Scientist: The target is amoebiasin-1 from Entamoeba histolytica. Where does the nanobody sit?

Colleague: Across several strands and their neighbouring loops. All structures and binding effects here are computed, not measured.

Scientist: The target sequence is: MSLTEDNNNTTITIAKGENKEIILHGNPTTGYSWVVDSCEGLSNTVEYVADQHAPGICGCGGKYHIKITGTQTGEGKIVLVYRRPWAPNANDRTFTLKVNVQ

The starting nanobody is: ELQLVESGGGLVQAGGSLTVSCAASGFVDGIVGIGWSRQAPGKERELVAMINQFGYITYADTVEGRFTISRDNAKNTLYLQMNSLKPEDTAMYYCVALARVRRGLKSKTKVYWGQGTQVTVSG

Numbering runs sequentially along each chain, and the template is the best design so far. The first round swaps L105R and K106T in CDR3, where L105 meets target G41 and Q72, and K106 meets E40. What happens?

Colleague: Predicted affinity increases, making this the template. R105 keeps the backbone bond to target G41, hydrogen-bonds to Q72 and the E75 backbone, and forms a salt bridge with E40, which T106 only grazes. Charge pairing plausibly helps.

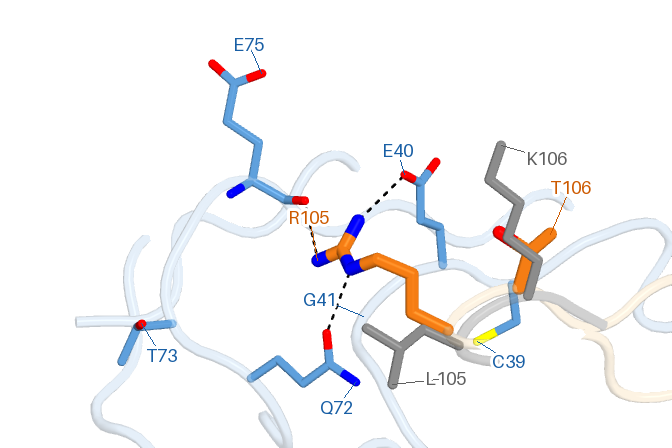
L105R and K106T near target E40, Q72 and E75, with old side chains gray, new ones orange and target residues blue. Here and below, any dashes link polar atoms that lie close in one sampled model; a bond that most other predictions lack is treated as absent in the text.

Scientist: And T58Y, R105L, T106I and K108T? In CDR2, T58 touches target G31, while K108 skims D37 and S38.

Colleague: They are predicted to diminish binding. Y58 adds target T30 and I106 reaches E40, but losing the salt bridge may outweigh both.

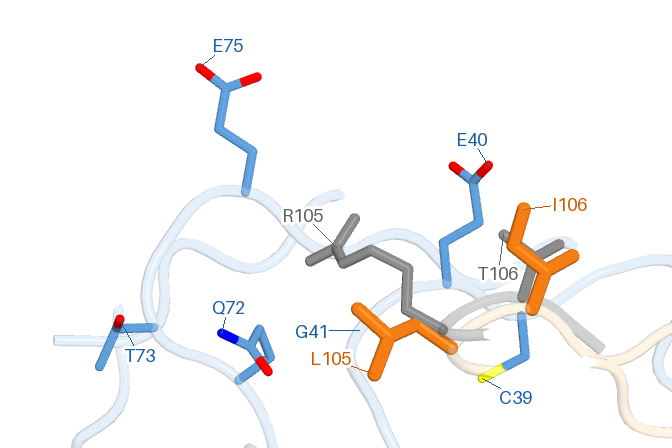
R105L and T106I near target E40 and Q72.

Scientist: What about V32M, N52G and R105N? CDR1's V32 rests on target V35, and CDR2's N52 brushes P28 and S33.

Colleague: Predicted affinity decreases sharply. M32 retains target V35, but G52 has no lasting contact and N105 lacks the salt bridge. Lost charge and a floppier CDR2 could both contribute.

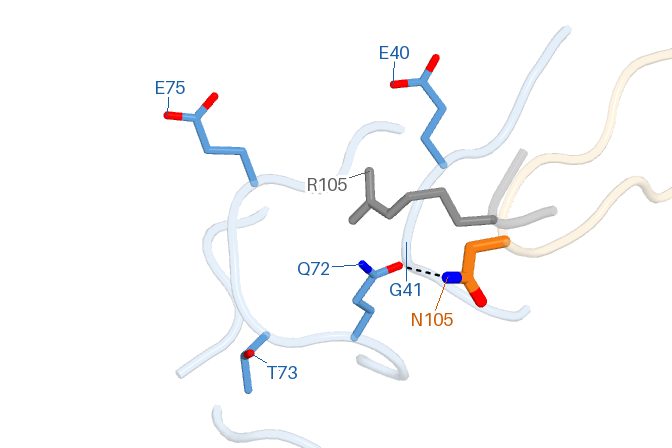
R105N near target E40, G41 and Q72.

Scientist: Next come V32Q, M50V, R100Q and T109N. CDR2's M50 touches target P85 and W86; in CDR3, R100 has no stable partner and T109 follows target V35 through D37.

Colleague: These are predicted to boost binding and enter the template. Q32 hydrogen-bonds to the target's V36 backbone, Q100 to N44 and N109 to D37, while V50 preserves methionine's contacts. Amides may suit these polar groups, though no swap is isolated.

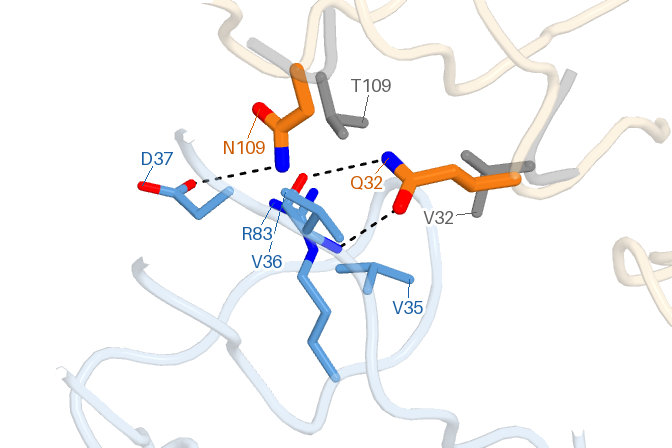
T109N and V32Q near target V35, V36 and D37.

Scientist: Then Q32I and K108H, replacing that partner of target V36 and a lysine at the fringe of D37?

Colleague: The pair is expected to reduce affinity. H108 stays peripheral. I32 touches target V35, but its hydrocarbon side chain cannot hydrogen-bond to V36, a likely cost.

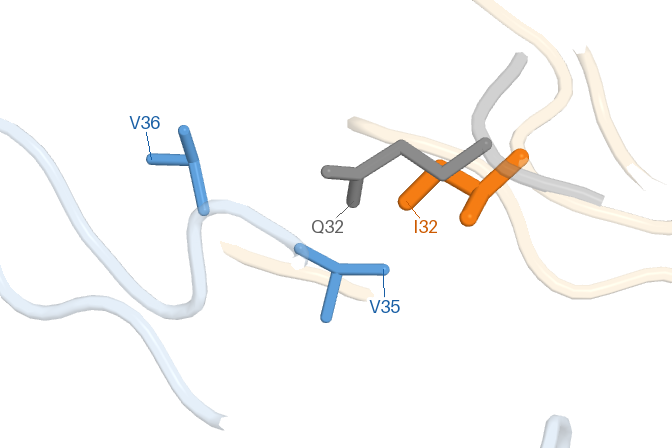
Q32I near target V35 and V36.

Scientist: How about Q53L and T58N in CDR2? Q53 grazes target W34 and V46, and T58 still meets G31.

Colleague: They are predicted to be neutral, so the template stays. L53 remains marginal, and N58 bonds to the target's T29 and G31 backbones, perhaps merely replacing bonds to water.

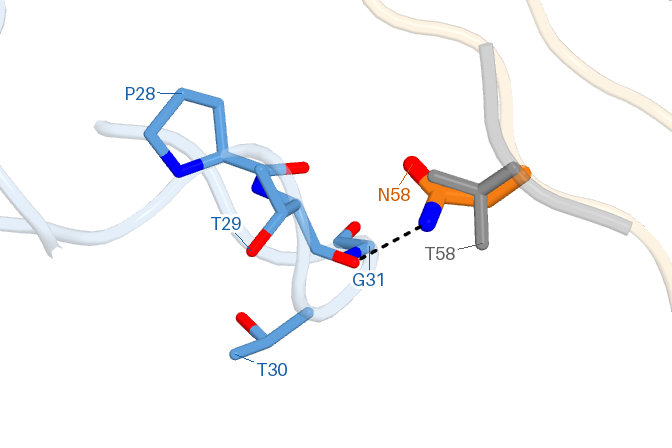
T58N near target T29 and G31.

Scientist: Consider Q32P, Q100R, R105L and N109T. The outgoing residues engage target V36, N44, E40 and D37, respectively.

Colleague: That combination is predicted to be damaging. R100 keeps target N44 and T109 the D37 backbone, but P32 loses the V36 bond and L105 the salt bridge. Either loss could matter.

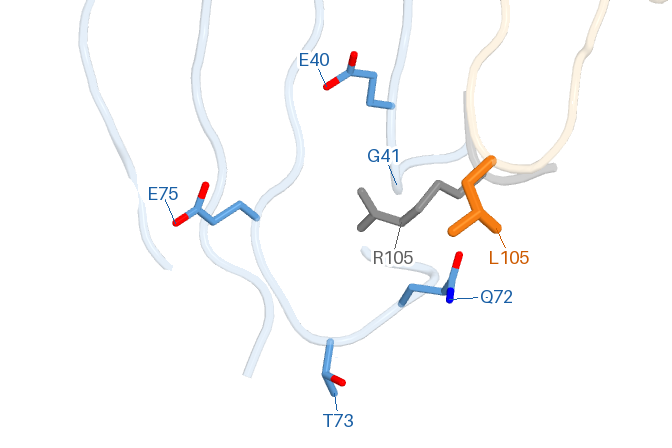
R105L near target E40 and Q72.

Scientist: What of G33Q, Q53R and T58F? CDR1's G33 scarcely reaches target W86, Q53 skims V46, and T58 lies against G31.

Colleague: They are predicted to be advantageous, giving a new template. Q33 hydrogen-bonds to target S33 and the G31 and R83 backbones, and nestles against R84 and P85. R53 bonds to the V46 backbone, while F58 covers target T29 through G31 and R84. Together, the larger side chains probably fill unused space.

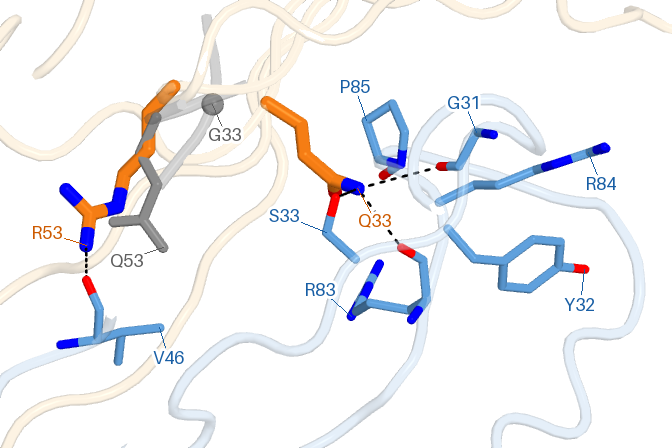
G33Q and Q53R near target G31, S33, V46 and R83.

Scientist: Now Q33E, V50W, F54Y and L98Q. Beyond Q33's network, V50 touches target P85, CDR2's F54 covers V46 through Y48 and Y64, and CDR3's L98 meets V35, R83 and P85.

Colleague: This set is predicted to be strongly deleterious. E33 keeps only target P85, Y54 loses V46, and Q98 loses V35 and R83, although it and W50 reach W86. Glutamate's charged side chain cannot donate hydrogen bonds to backbone carbonyls, which may be part of the cause.

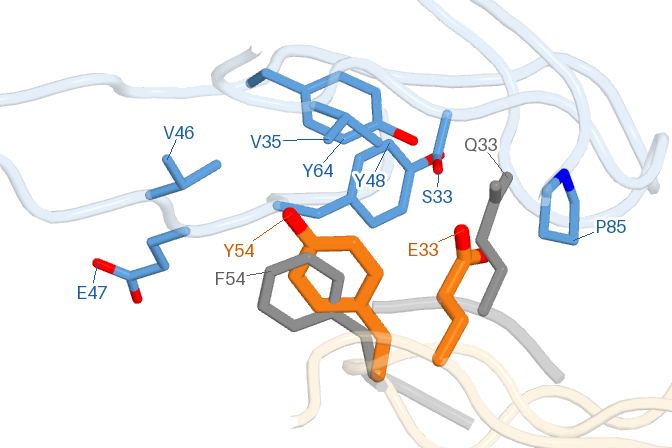
Q33E and F54Y near target S33, Y48 and P85.

Scientist: And T106L, K108T and N109T? In this template T106 touches target E40, K108 grazes D37, and N109 bonds to the V36 backbone.

Colleague: They are predicted to be tolerated, without replacing the template. L106 retains target E40, T108 stays marginal, and T109 keeps V36 while adding D37. Reliance on backbone bonds may make this stretch forgiving.

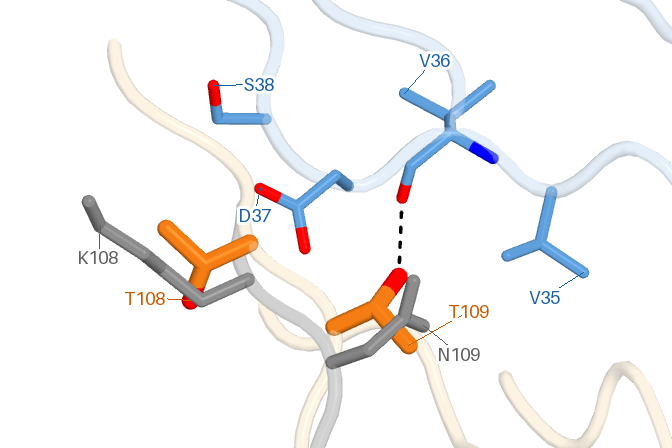
N109T and K108T near target V36, D37 and S38.

Scientist: What follows from R53W, Y56I and R105N? R53 bonds to target V46, CDR2's Y56 lies against P28 and Y48, and R105 now only skims the E40 area.

Colleague: A large decrease in predicted affinity. W53 and I56 keep those partners and N105 bonds to target G41 and Q72, so local contacts explain little. The cost may be indirect, since binder Q33 loses its bonds to the target backbone.

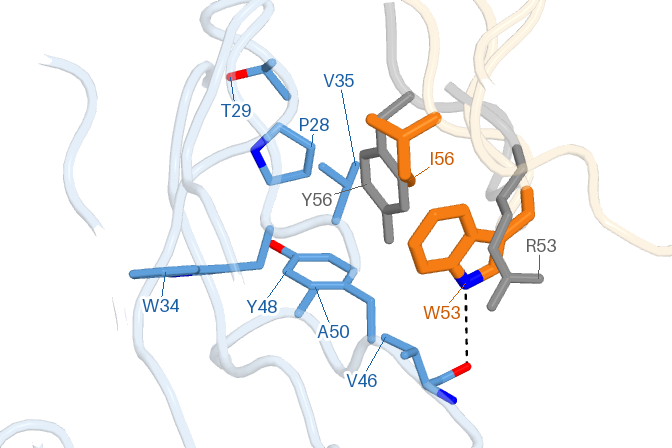
Y56I and R53W near target P28, V46 and Y48.

Scientist: Suppose the swaps are Q100R, R105L and N109T. Q100 and N109 currently bond to the target's V36 backbone, while R105 is loosely engaged.

Colleague: Predicted affinity is about unchanged, and the template stands. R100 bonds to target N44, L105 to G41, and T109 to V36 and D37. With no salt bridge left to lose, R105 may be more replaceable.

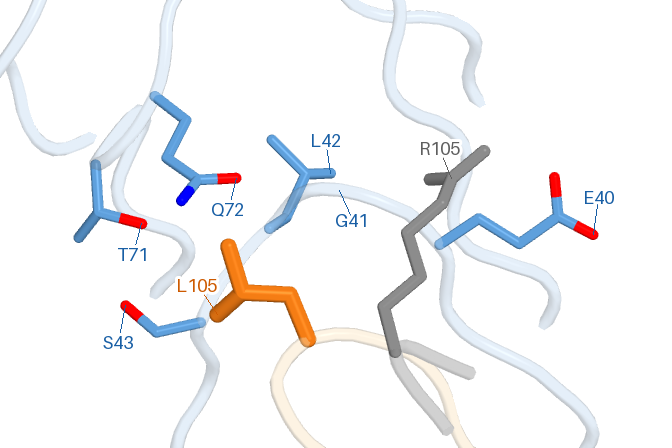
R105L near target G41, S43 and Q72.

Scientist: What about F58Y with N109T? F58 covers target T29 through G31 and R84, and N109 holds V36.

Colleague: They are expected to reduce affinity greatly, although Y58 keeps the same partners and T109 adds target D37. N109T appears in neutral rounds on this template, so suspicion falls on tyrosine's hydroxyl, but the contacts don't show why.

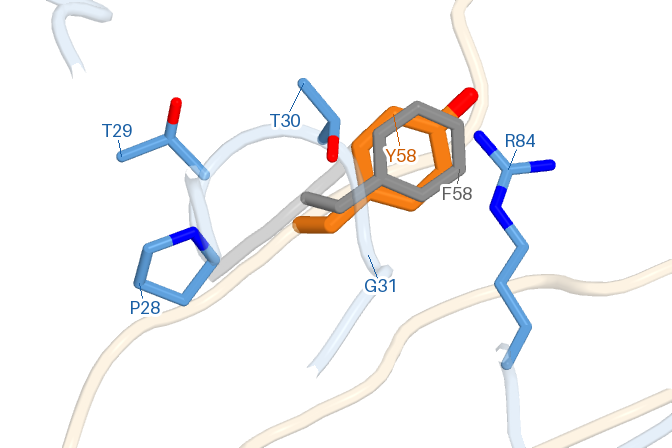
F58Y near target T29, T30, G31 and R84.

Scientist: And N52L, V96W and R105Y? N52 hydrogen-bonds to target S33, CDR3's V96 grazes P85 and W86, and R105 skims E40.

Colleague: They are predicted to diminish binding severely, and the nanobody shifts. L52 trades target S33 for P28 and Y48, W96 presses against P85 and W86, and Y105 meets G41 and Q72. Added bulk or the lost bond could explain the displacement.

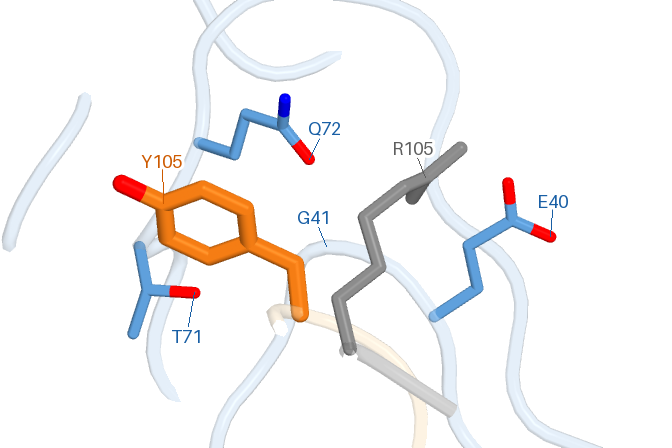
R105Y near target G41 and Q72.

Scientist: How do F58E and A97K fare? F58 spans target T29 through G31 and R84, whereas CDR3's A97 has no regular target partner.

Colleague: Predicted affinity decreases steeply. E58 bonds to the target's G31 backbone but loses T29 and R84, and K97 finds no partner. Removing the ring or burying a charge might be responsible.

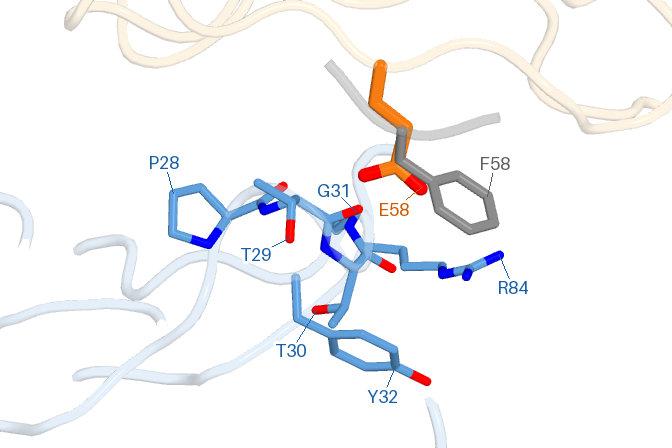
F58E near target T29, G31 and R84.

Scientist: Then Q33W and R105H, with Q33 bonded to target G31, S33 and R83, and R105 lightly touching Q72?

Colleague: These are predicted to be deleterious. H105 bonds to target G41 and T71, but W33 touches only P85. Tryptophan probably cannot reproduce the amide's network.

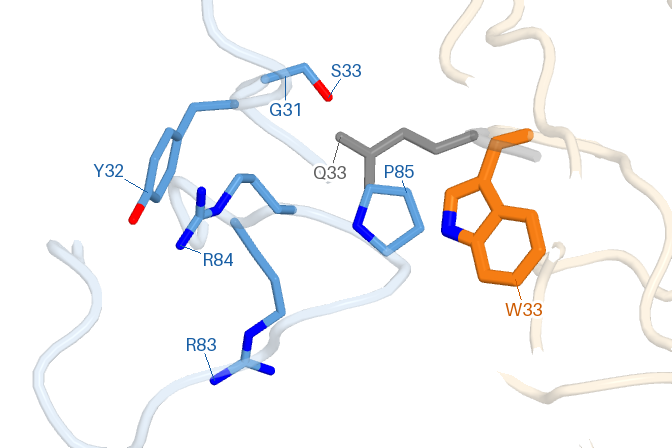
Q33W near target G31, S33, R83 and P85.

Scientist: Which design is best overall?

Colleague: The round eight template, carrying V32Q, G33Q, M50V, Q53R, T58F, R100Q, L105R, K106T and T109N. Its predicted binding is far better than at the start, and its interface is confidently modelled.

Its sequence is: ELQLVESGGGLVQAGGSLTVSCAASGFVDGIQQIGWSRQAPGKERELVAVINRFGYIFYADTVEGRFTISRDNAKNTLYLQMNSLKPEDTAMYYCVALAQVRRGRTSKNKVYWGQGTQVTVSG

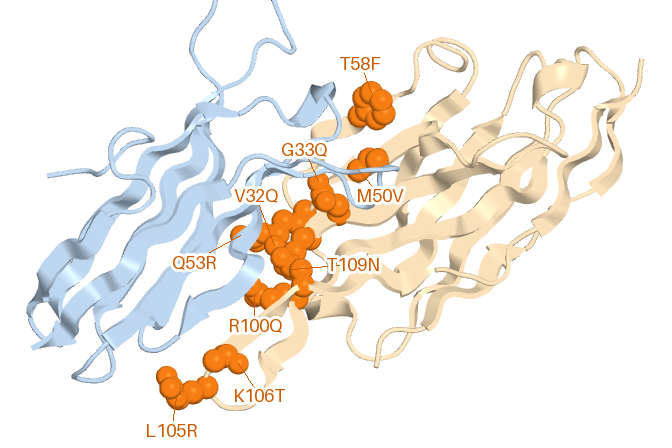
The final complex, with the target pale blue, the binder pale orange and changed side chains as orange spheres.

Scientist: So what does this target want?

Colleague: The predictions favor glutamine at binder position 33 and asparagine at 52, hydrogen-bonding around target S33. They favor aromatic CDR2 residues, with F54 and Y56 around target Y48 and F58 over T29 through G31. Hydrophobic L47, V50, L98 and W113 on the binder cover the target's P85 and W86 loop. Amides at binder 32, 100 and 109 suit the strand around target V36, though 100 and 109 accept alternatives, and R105 seems most useful when it pairs with target E40.

Because the swaps come in groups, the cautions are inferences: avoid glutamate or tryptophan at binder 33, tyrosine or glutamate in place of F58, removing N52, and crowding positions 50 and 96.